Researcher: The target is the sulfur reduction protein DsrE from Pseudomonadota.

Target sequence: MSKALIILHAGPDEENPRADTAVRLAGAMLADNKDVRLFLAGQGVLILKDWDKTRDNVRNLLSELLELGLEVQCCGSSLKAQAIETLPAGVNRSSMKGLSSWISMADEVVCF

Starting binder sequence: NKAIIEVNLDSEQRRIIVIGADEGTVELFEQLARDPGYSEEQRARIRELVEQLKADVAARAAQ

Structure prediction before any mutation:
Amino acid sequence: MSKALIILHAGPDEENPRADTAVRLAGAMLADNKDVRLFLAGQGVLILKDWDKTRDNVRNLLSELLELGLEVQCCGSSLKAQAIETLPAGVNRSSMKGLSSWISMADEVVCF
Amino acid sequence: NKAIIEVNLDSEQRRIIVIGADEGTVELFEQLARDPGYSEEQRARIRELVEQLKADVAARAAQ
Repeated sequence: MSKALIILHAGPDEENPRADTAVRLAGAMLADNKDVRLFLAGQGVLILKDWDKTRDNVRNLLSELLELGLEVQCCGSSLKAQAIETLPAGVNRSSMKGLSSWISMADEVVCF
Repeated sequence: NKAIIEVNLDSEQRRIIVIGADEGTVELFEQLARDPGYSEEQRARIRELVEQLKADVAARAAQ
């Protein structure tokens, strides 16, 4: 089975909503029974900030995908840089080493 | 304004596609290019990606 990795590096941007696109692509792949993973790095971790207090379409979709078993990791140094101390259930703290490992395992990598 | 940059990571045809690169994206792949967990061939391919990303970022700054 082909393994896909989606990296979300871009922060929220109303003009170019790459976070929305990345999460929607992950959902489409999961719906097709693909082996897909999502890694949050850089400003991409901002989707996790104030998770319990924020209600928008992107975060609602990600929450649903987490319940469906989407594997999500995020870079610990990025979390620290953005002062994000708590993670939603199902999102695992990782590192650049973890990202490197996931890239090595993937057949396709799409970075937003 | 979504630029797509594709590079094969190794002979197994693993593809990296980058959409809408910015300076942060360049920094991310520069860090990956220094990871000793990759072979030198893989790091060289990532460095090629970095050069393509820099060119894309420079082109968009000129808009």

Modeller: Every complex here is a computed model, and every binding outcome is a prediction rather than a measurement.

Researcher: What does Leu32→Pro/Pro36→Leu do to the binder?

Modeller: It is expected to reduce affinity greatly. Leu32, in the binder's first helix, rests against target Met96, Leu99, Ser100 and Ile103, while loop residue Pro36 has no lasting contact. The variant cannot be placed reliably. Proline probably disrupts the helix and its packing, though the two swaps are not separated.

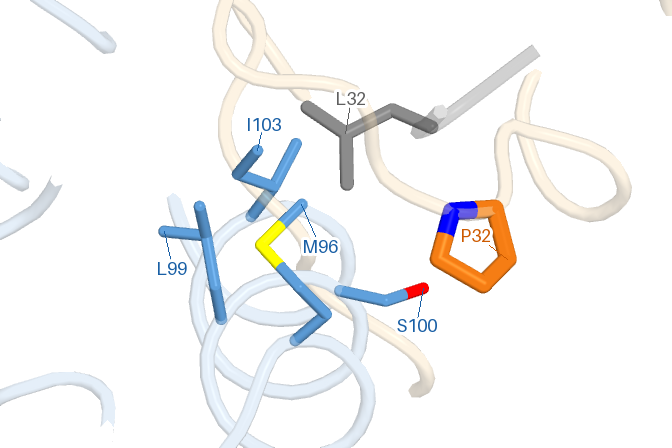
Leu32→Pro overlaid on the parent's pose near target Met96, Leu99, Ser100 and Ile103, with the old side chain gray, the new one orange and target residues blue. Each close-up shows one of several predicted models, with close polar atoms joined by dashes; the description keeps to bonds found in a majority of the models.

Researcher: And Leu28→Asn, in the same helix?

Modeller: Affinity is expected to fall. Leu28 lies against target His9 and Met96, and with asparagine no dependable binding arrangement emerges. A small polar amide may be a poor substitute for that hydrophobic contact.

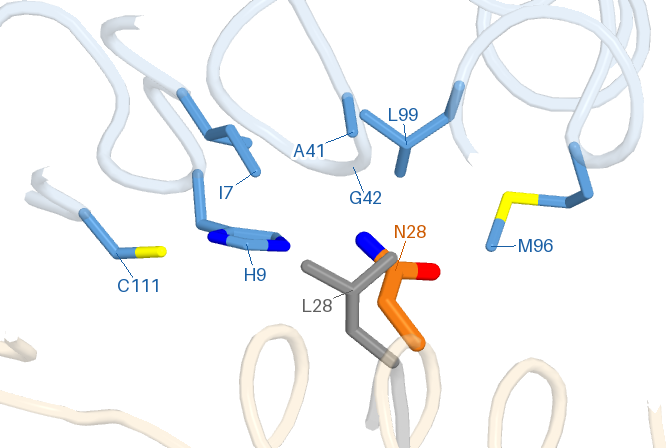
Leu28→Asn near target Ile7, His9, Met96 and Leu99.

Researcher: What about Phe29→Met next door?

Modeller: That is expected to reduce affinity. The phenylalanine ring meets target Cys111, whereas the methionine design's position is uncertain. A flexible chain may not offer the support of a rigid ring.

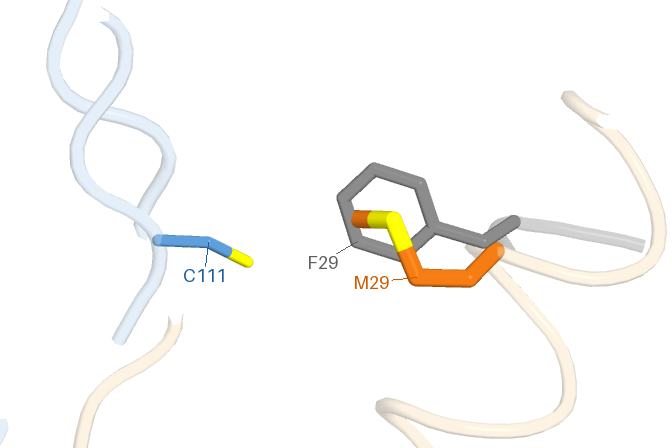
Phe29→Met beside target Cys111.

Researcher: How does Ile19→Arg/Phe29→Ile fare?

Modeller: Predicted affinity drops. Ile19, in the binder's second strand, pairs its backbone with target Cys111 and leans on target Phe112. This design puts a charge there and also removes the ring at 29. It has no trustworthy placement, and either swap could be responsible.

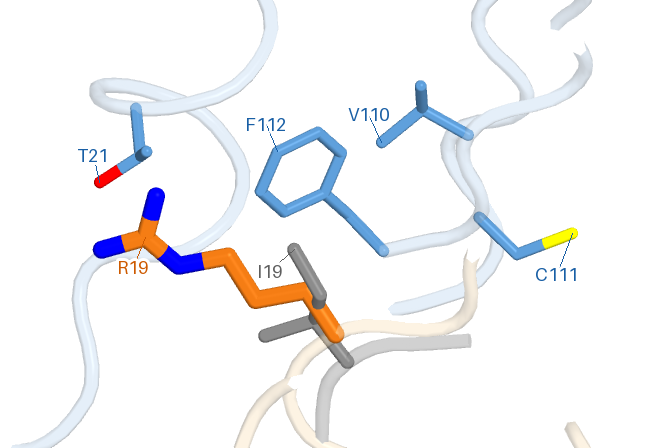
Ile19→Arg near target Val110, Cys111 and Phe112.

Researcher: What happens with Leu28→Val?

Modeller: It is expected to reduce affinity, and the binding geometry is unresolved. Valine is hydrophobic but shorter and less suited to a helix, so it may not reach target His9 and Met96 as leucine does.

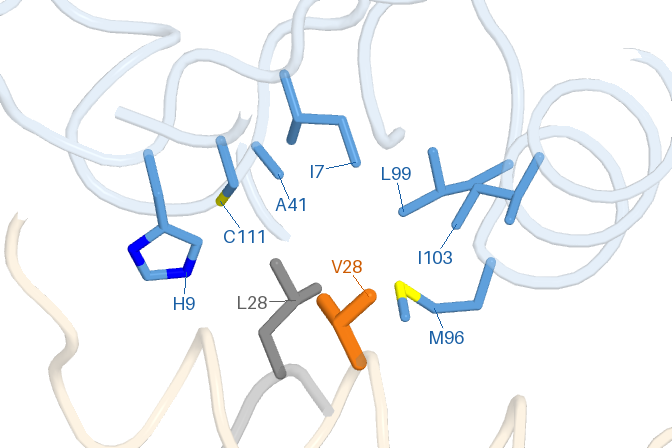
Leu28→Val near target His9, Met96 and Leu99.

Researcher: And Gly24→Leu/Leu28→Asn together?

Modeller: Lower affinity is expected, with no convincing fit to the target. In the parent sequence, the backbone of helix residue Gly24 hydrogen-bonds to target His9. Leucine might crowd that approach, but Asn28 is unfavorable alone, so the effect of Leu24 is unclear.

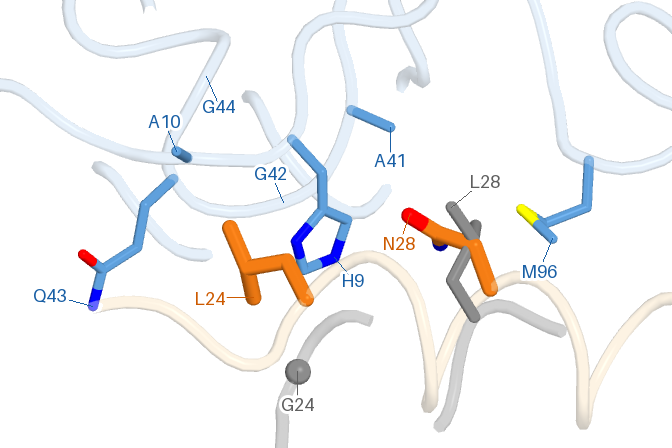
Gly24→Leu/Leu28→Asn overlaid on the parent's pose near target His9, Ala41 and Met96.

Researcher: What does Gly37→Ile do, in the loop after that helix?

Modeller: It is expected to enhance affinity greatly, and this design becomes the parent sequence. Glycine has no consistent contact, while isoleucine reaches target Ser101. Binder Asp35 gains packing against target Ser100, and binder Tyr38 meets target Ile103 while losing one hydrogen bond to Ser100. The branched side chain plausibly adds contact surface and steadies the loop.

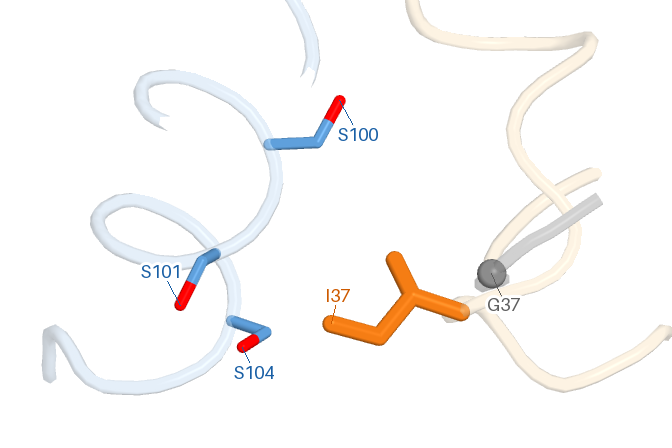
Gly37→Ile beside target Ser100, Ser101 and Ser104.

Researcher: How about Arg15→Phe, in the second strand?

Modeller: A reduction in affinity is expected. The backbone hydrogen bonds to target Asp107 and Val109 survive, but the salt bridge to target Glu108 gives way to simple packing. An uncharged ring probably suits that acidic neighbor less well.

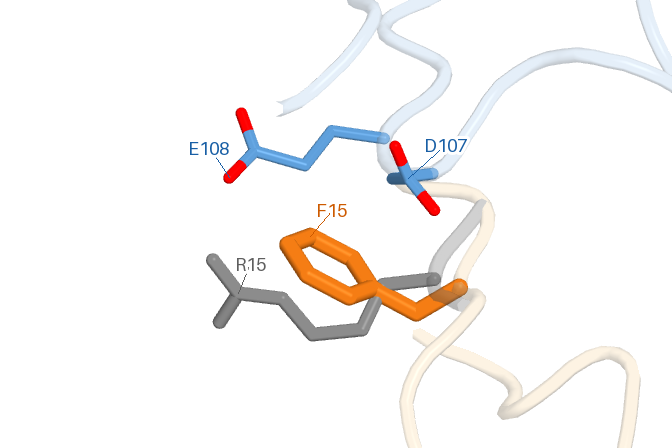
Arg15→Phe beside target Asp107 and Glu108.

Researcher: What follows from Ile37→Ala?

Modeller: Predicted affinity falls sharply. Where isoleucine sits against target Ser101, alanine only grazes target Ser100, and binder Asp35 loses its packing there. Binder Tyr38 recovers its hydrogen bond to Ser100 and binder Arg14 gains contact with target Ser104, apparently without compensating. Together with glycine, this suggests that position 37 needs bulk.

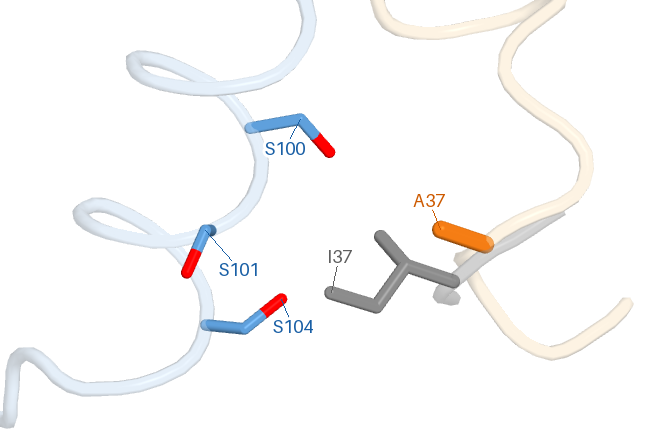
Ile37→Ala beside target Ser100, Ser101 and Ser104.

Researcher: And Lys2→Gly/Arg15→Lys?

Modeller: Affinity is expected to stay about level, so the parent sequence stands. Position 2, in the binder's opening loop, loses contact with target Asn16. Lys15 keeps the backbone pairing but lacks the salt bridge to target Glu108. That bridge may therefore be dispensable, and its loss alone may not explain the phenylalanine result.

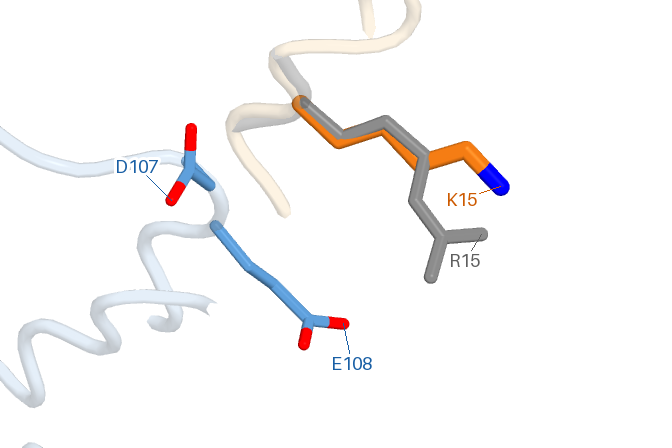
Arg15→Lys beside target Asp107 and Glu108.

Researcher: What does Leu28→Ile change?

Modeller: It is expected to reduce affinity. Isoleucine keeps the contact with target His9 but loses Met96. Binder Leu32 also loses target Leu99, although binder Val18 gains target Cys111. As with valine, branching close to the backbone seems to fit this site poorly.

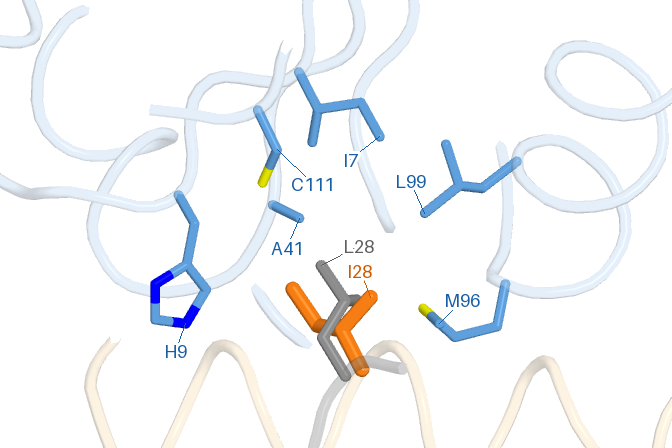
Leu28→Ile near target His9, Met96, Leu99 and Cys111.

Researcher: How does Lys2→Ile/Gln31→Ala compare?

Modeller: Little change in affinity is predicted, and neither swap is kept. Lys2 rests on target Asn16 and helix residue Gln31 on target Met96, while their replacements only brush those partners. Both contacts appear secondary, unless the effects offset each other.

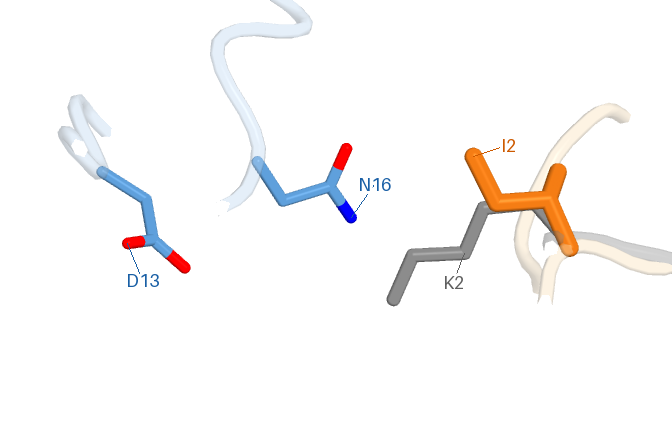
Lys2→Ile near target Asp13 and Asn16.

Researcher: What about Phe29→Leu?

Modeller: A large reduction in affinity is expected. Without the ring that meets target Cys111, the design has no reliable placement. Since methionine is also unfavorable, hydrophobicity alone seems insufficient here, and the ring's size or flat shape may matter.

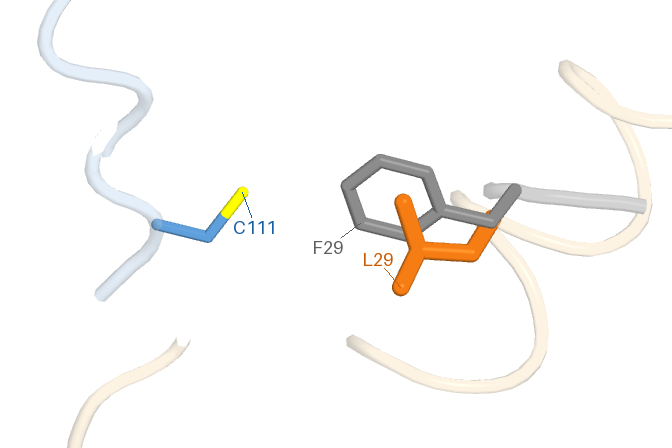
Phe29→Leu beside target Cys111.

Researcher: And Leu28→Met?

Modeller: This is expected to enhance affinity, and it joins Ile37 in the parent sequence. Methionine retains target His9 and Met96 and also reaches target Ile7 and Leu99, while binder Val18 gains contact with target Cys111. A long, unbranched, nonpolar chain seems to fill this patch more fully.

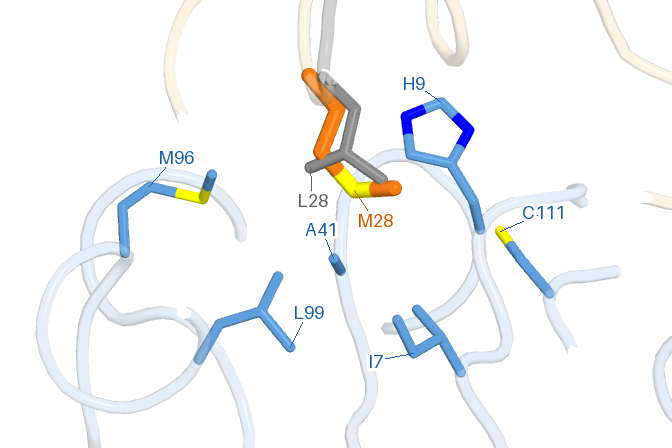
Leu28→Met among target Ile7, His9, Met96 and Leu99.

Researcher: What does Ile16→Thr do in the second strand?

Modeller: It is expected to reduce affinity substantially. Both side chains contact target Val109, while elsewhere binder Lys2 loses a hydrogen bond to target Asn16 and packing against target Arg18. The local contacts do not explain so large an effect, though burying a hydroxyl beside valine could be costly.

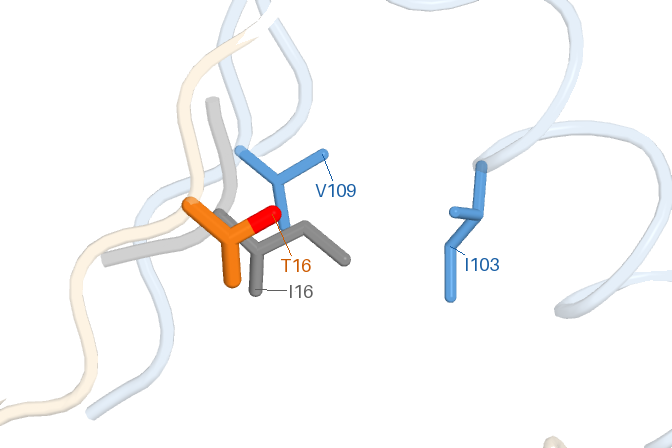
Ile16→Thr near target Ile103 and Val109.

Researcher: How does Lys2→Leu/Tyr38→Phe fare?

Modeller: Enhanced affinity is expected, and both swaps enter the parent sequence. Leu2 still lies against target Asn16 and Arg18, without lysine's hydrogen bond to Asn16. Phe38 keeps the ring's contacts with target Ser100, Ile103 and Ser104, without tyrosine's bond to the Ser100 backbone. Binder Ile37 now also reaches Ser100 and Ser104. Closer packing may outweigh the lost bonds, but neither swap can be credited alone.

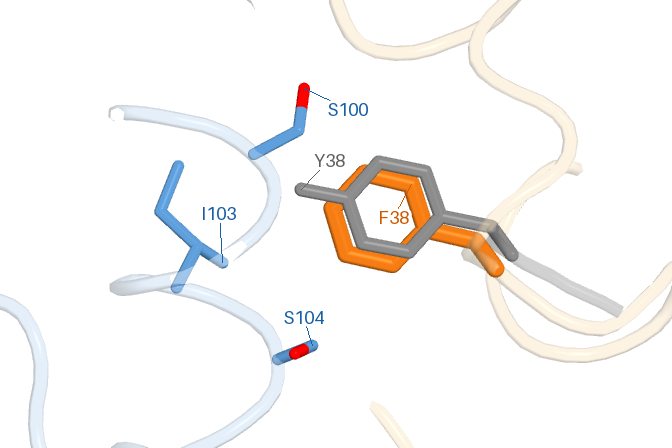
Tyr38→Phe beside target Ser100, Ile103 and Ser104.

Researcher: What about Arg14→Gln/Ile19→Thr, both in the second strand?

Modeller: The pair is expected to reduce affinity. Arg14 hydrogen-bonds to the target backbone at Ser104 and Ala106. Glutamine bonds at Ile103 and Ala106, and keeps packing against target Asp107 but not Ala106. Thr19 preserves the contacts with target Cys111 and Phe112. Its polarity may suit that ring less well, but such similar contacts leave the cause open.

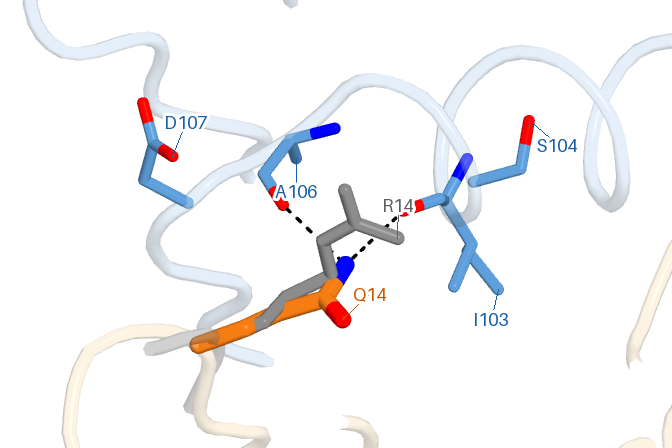
Arg14→Gln near target Ile103, Ser104, Ala106 and Asp107.

Researcher: And Arg14→Lys alone?

Modeller: Predicted affinity is essentially unchanged, and Arg14 stays. Lysine keeps the hydrogen bonds to the target backbone at Ser104 and Ala106, adds one at Ile103, and shifts its packing from Ala106 and Asp107 to Ser104. Either positive side chain probably suits the exposed carbonyls at the end of this target helix.

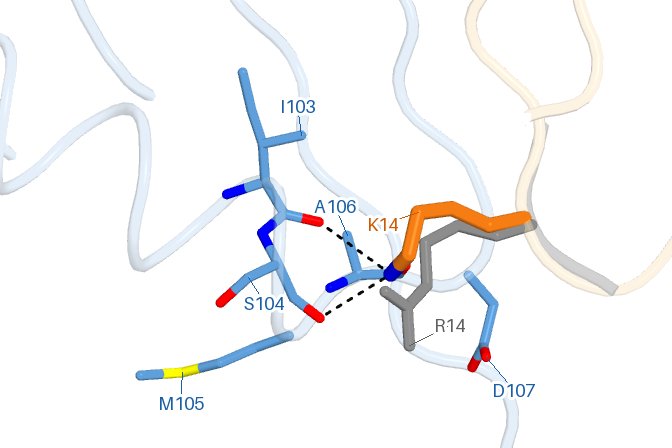
Arg14→Lys near target Ile103, Ser104, Ala106 and Asp107.

Researcher: What happens with Met28→Arg/Asp35→Phe?

Modeller: Affinity is expected to decline. Arg28 still meets target His9, Met96 and Leu99 and adds hydrogen bonds to target His9 and Ser78, but loses Ile7. In the loop, Phe35 touches target Met96, Lys97 and Ser100 but lacks aspartate's hydrogen bond to Ser100. Burying a charge or losing that bond could outweigh the added contacts.

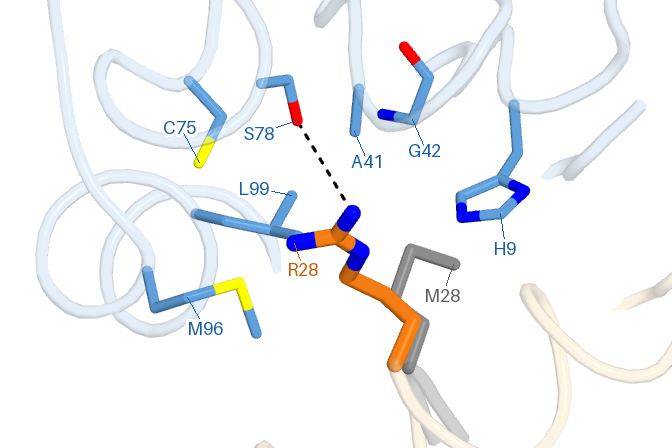
Met28→Arg near target His9, Ser78, Met96 and Leu99.

Researcher: Which design ranks best overall?

Modeller: The one carrying Lys2→Leu/Leu28→Met/Gly37→Ile/Tyr38→Phe, which is expected to have far higher affinity than the starting binder.

Its sequence: NLAIIEVNLDSEQRRIIVIGADEGTVEMFEQLARDPIFSEEQRARIRELVEQLKADVAARAAQ

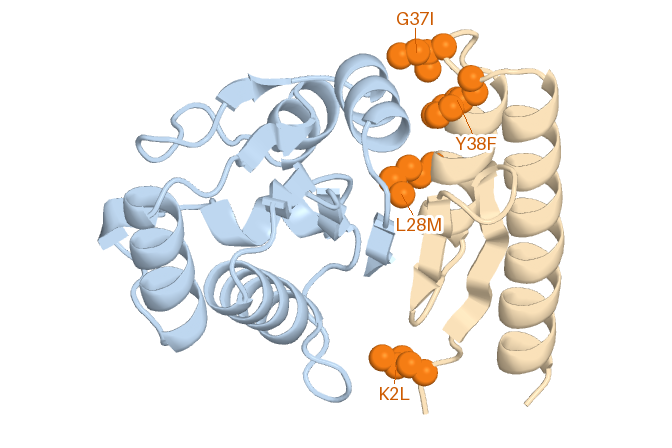
The whole final complex, with the target pale blue, the binder pale orange and the side chains that differ from the start as orange spheres.

Researcher: What does this target want from a binder?

Modeller: The predictions favor a strand that pairs with the target's terminal strand, through backbone bonds from binder positions 15, 17 and 19 to target Asp107, Val109 and Cys111. Along the binder strand, they favor hydrophobic isoleucine at 16 and, less certainly, at 19, and accept arginine or lysine at 14 and 15.

In the binder's helix, they favor long, nonpolar methionine at 28 against target Ile7, His9, Met96 and Leu99, and phenylalanine at 29 against target Cys111. Keeping binder Gly24 and Leu32 also looks prudent, though that rests on paired swaps. In the following loop, they favor bulky hydrophobic residues at 37 and 38 over the target helix from Ser100 to Ser104, with binder Asp35 bonding to Ser100. Binder positions 2 and 31 appear more tolerant.

The predictions argue against asparagine, valine or isoleucine at 28, losing the ring at 29, threonine at 16, phenylalanine at 15, a tiny residue at 37 and, probably, proline within the helix.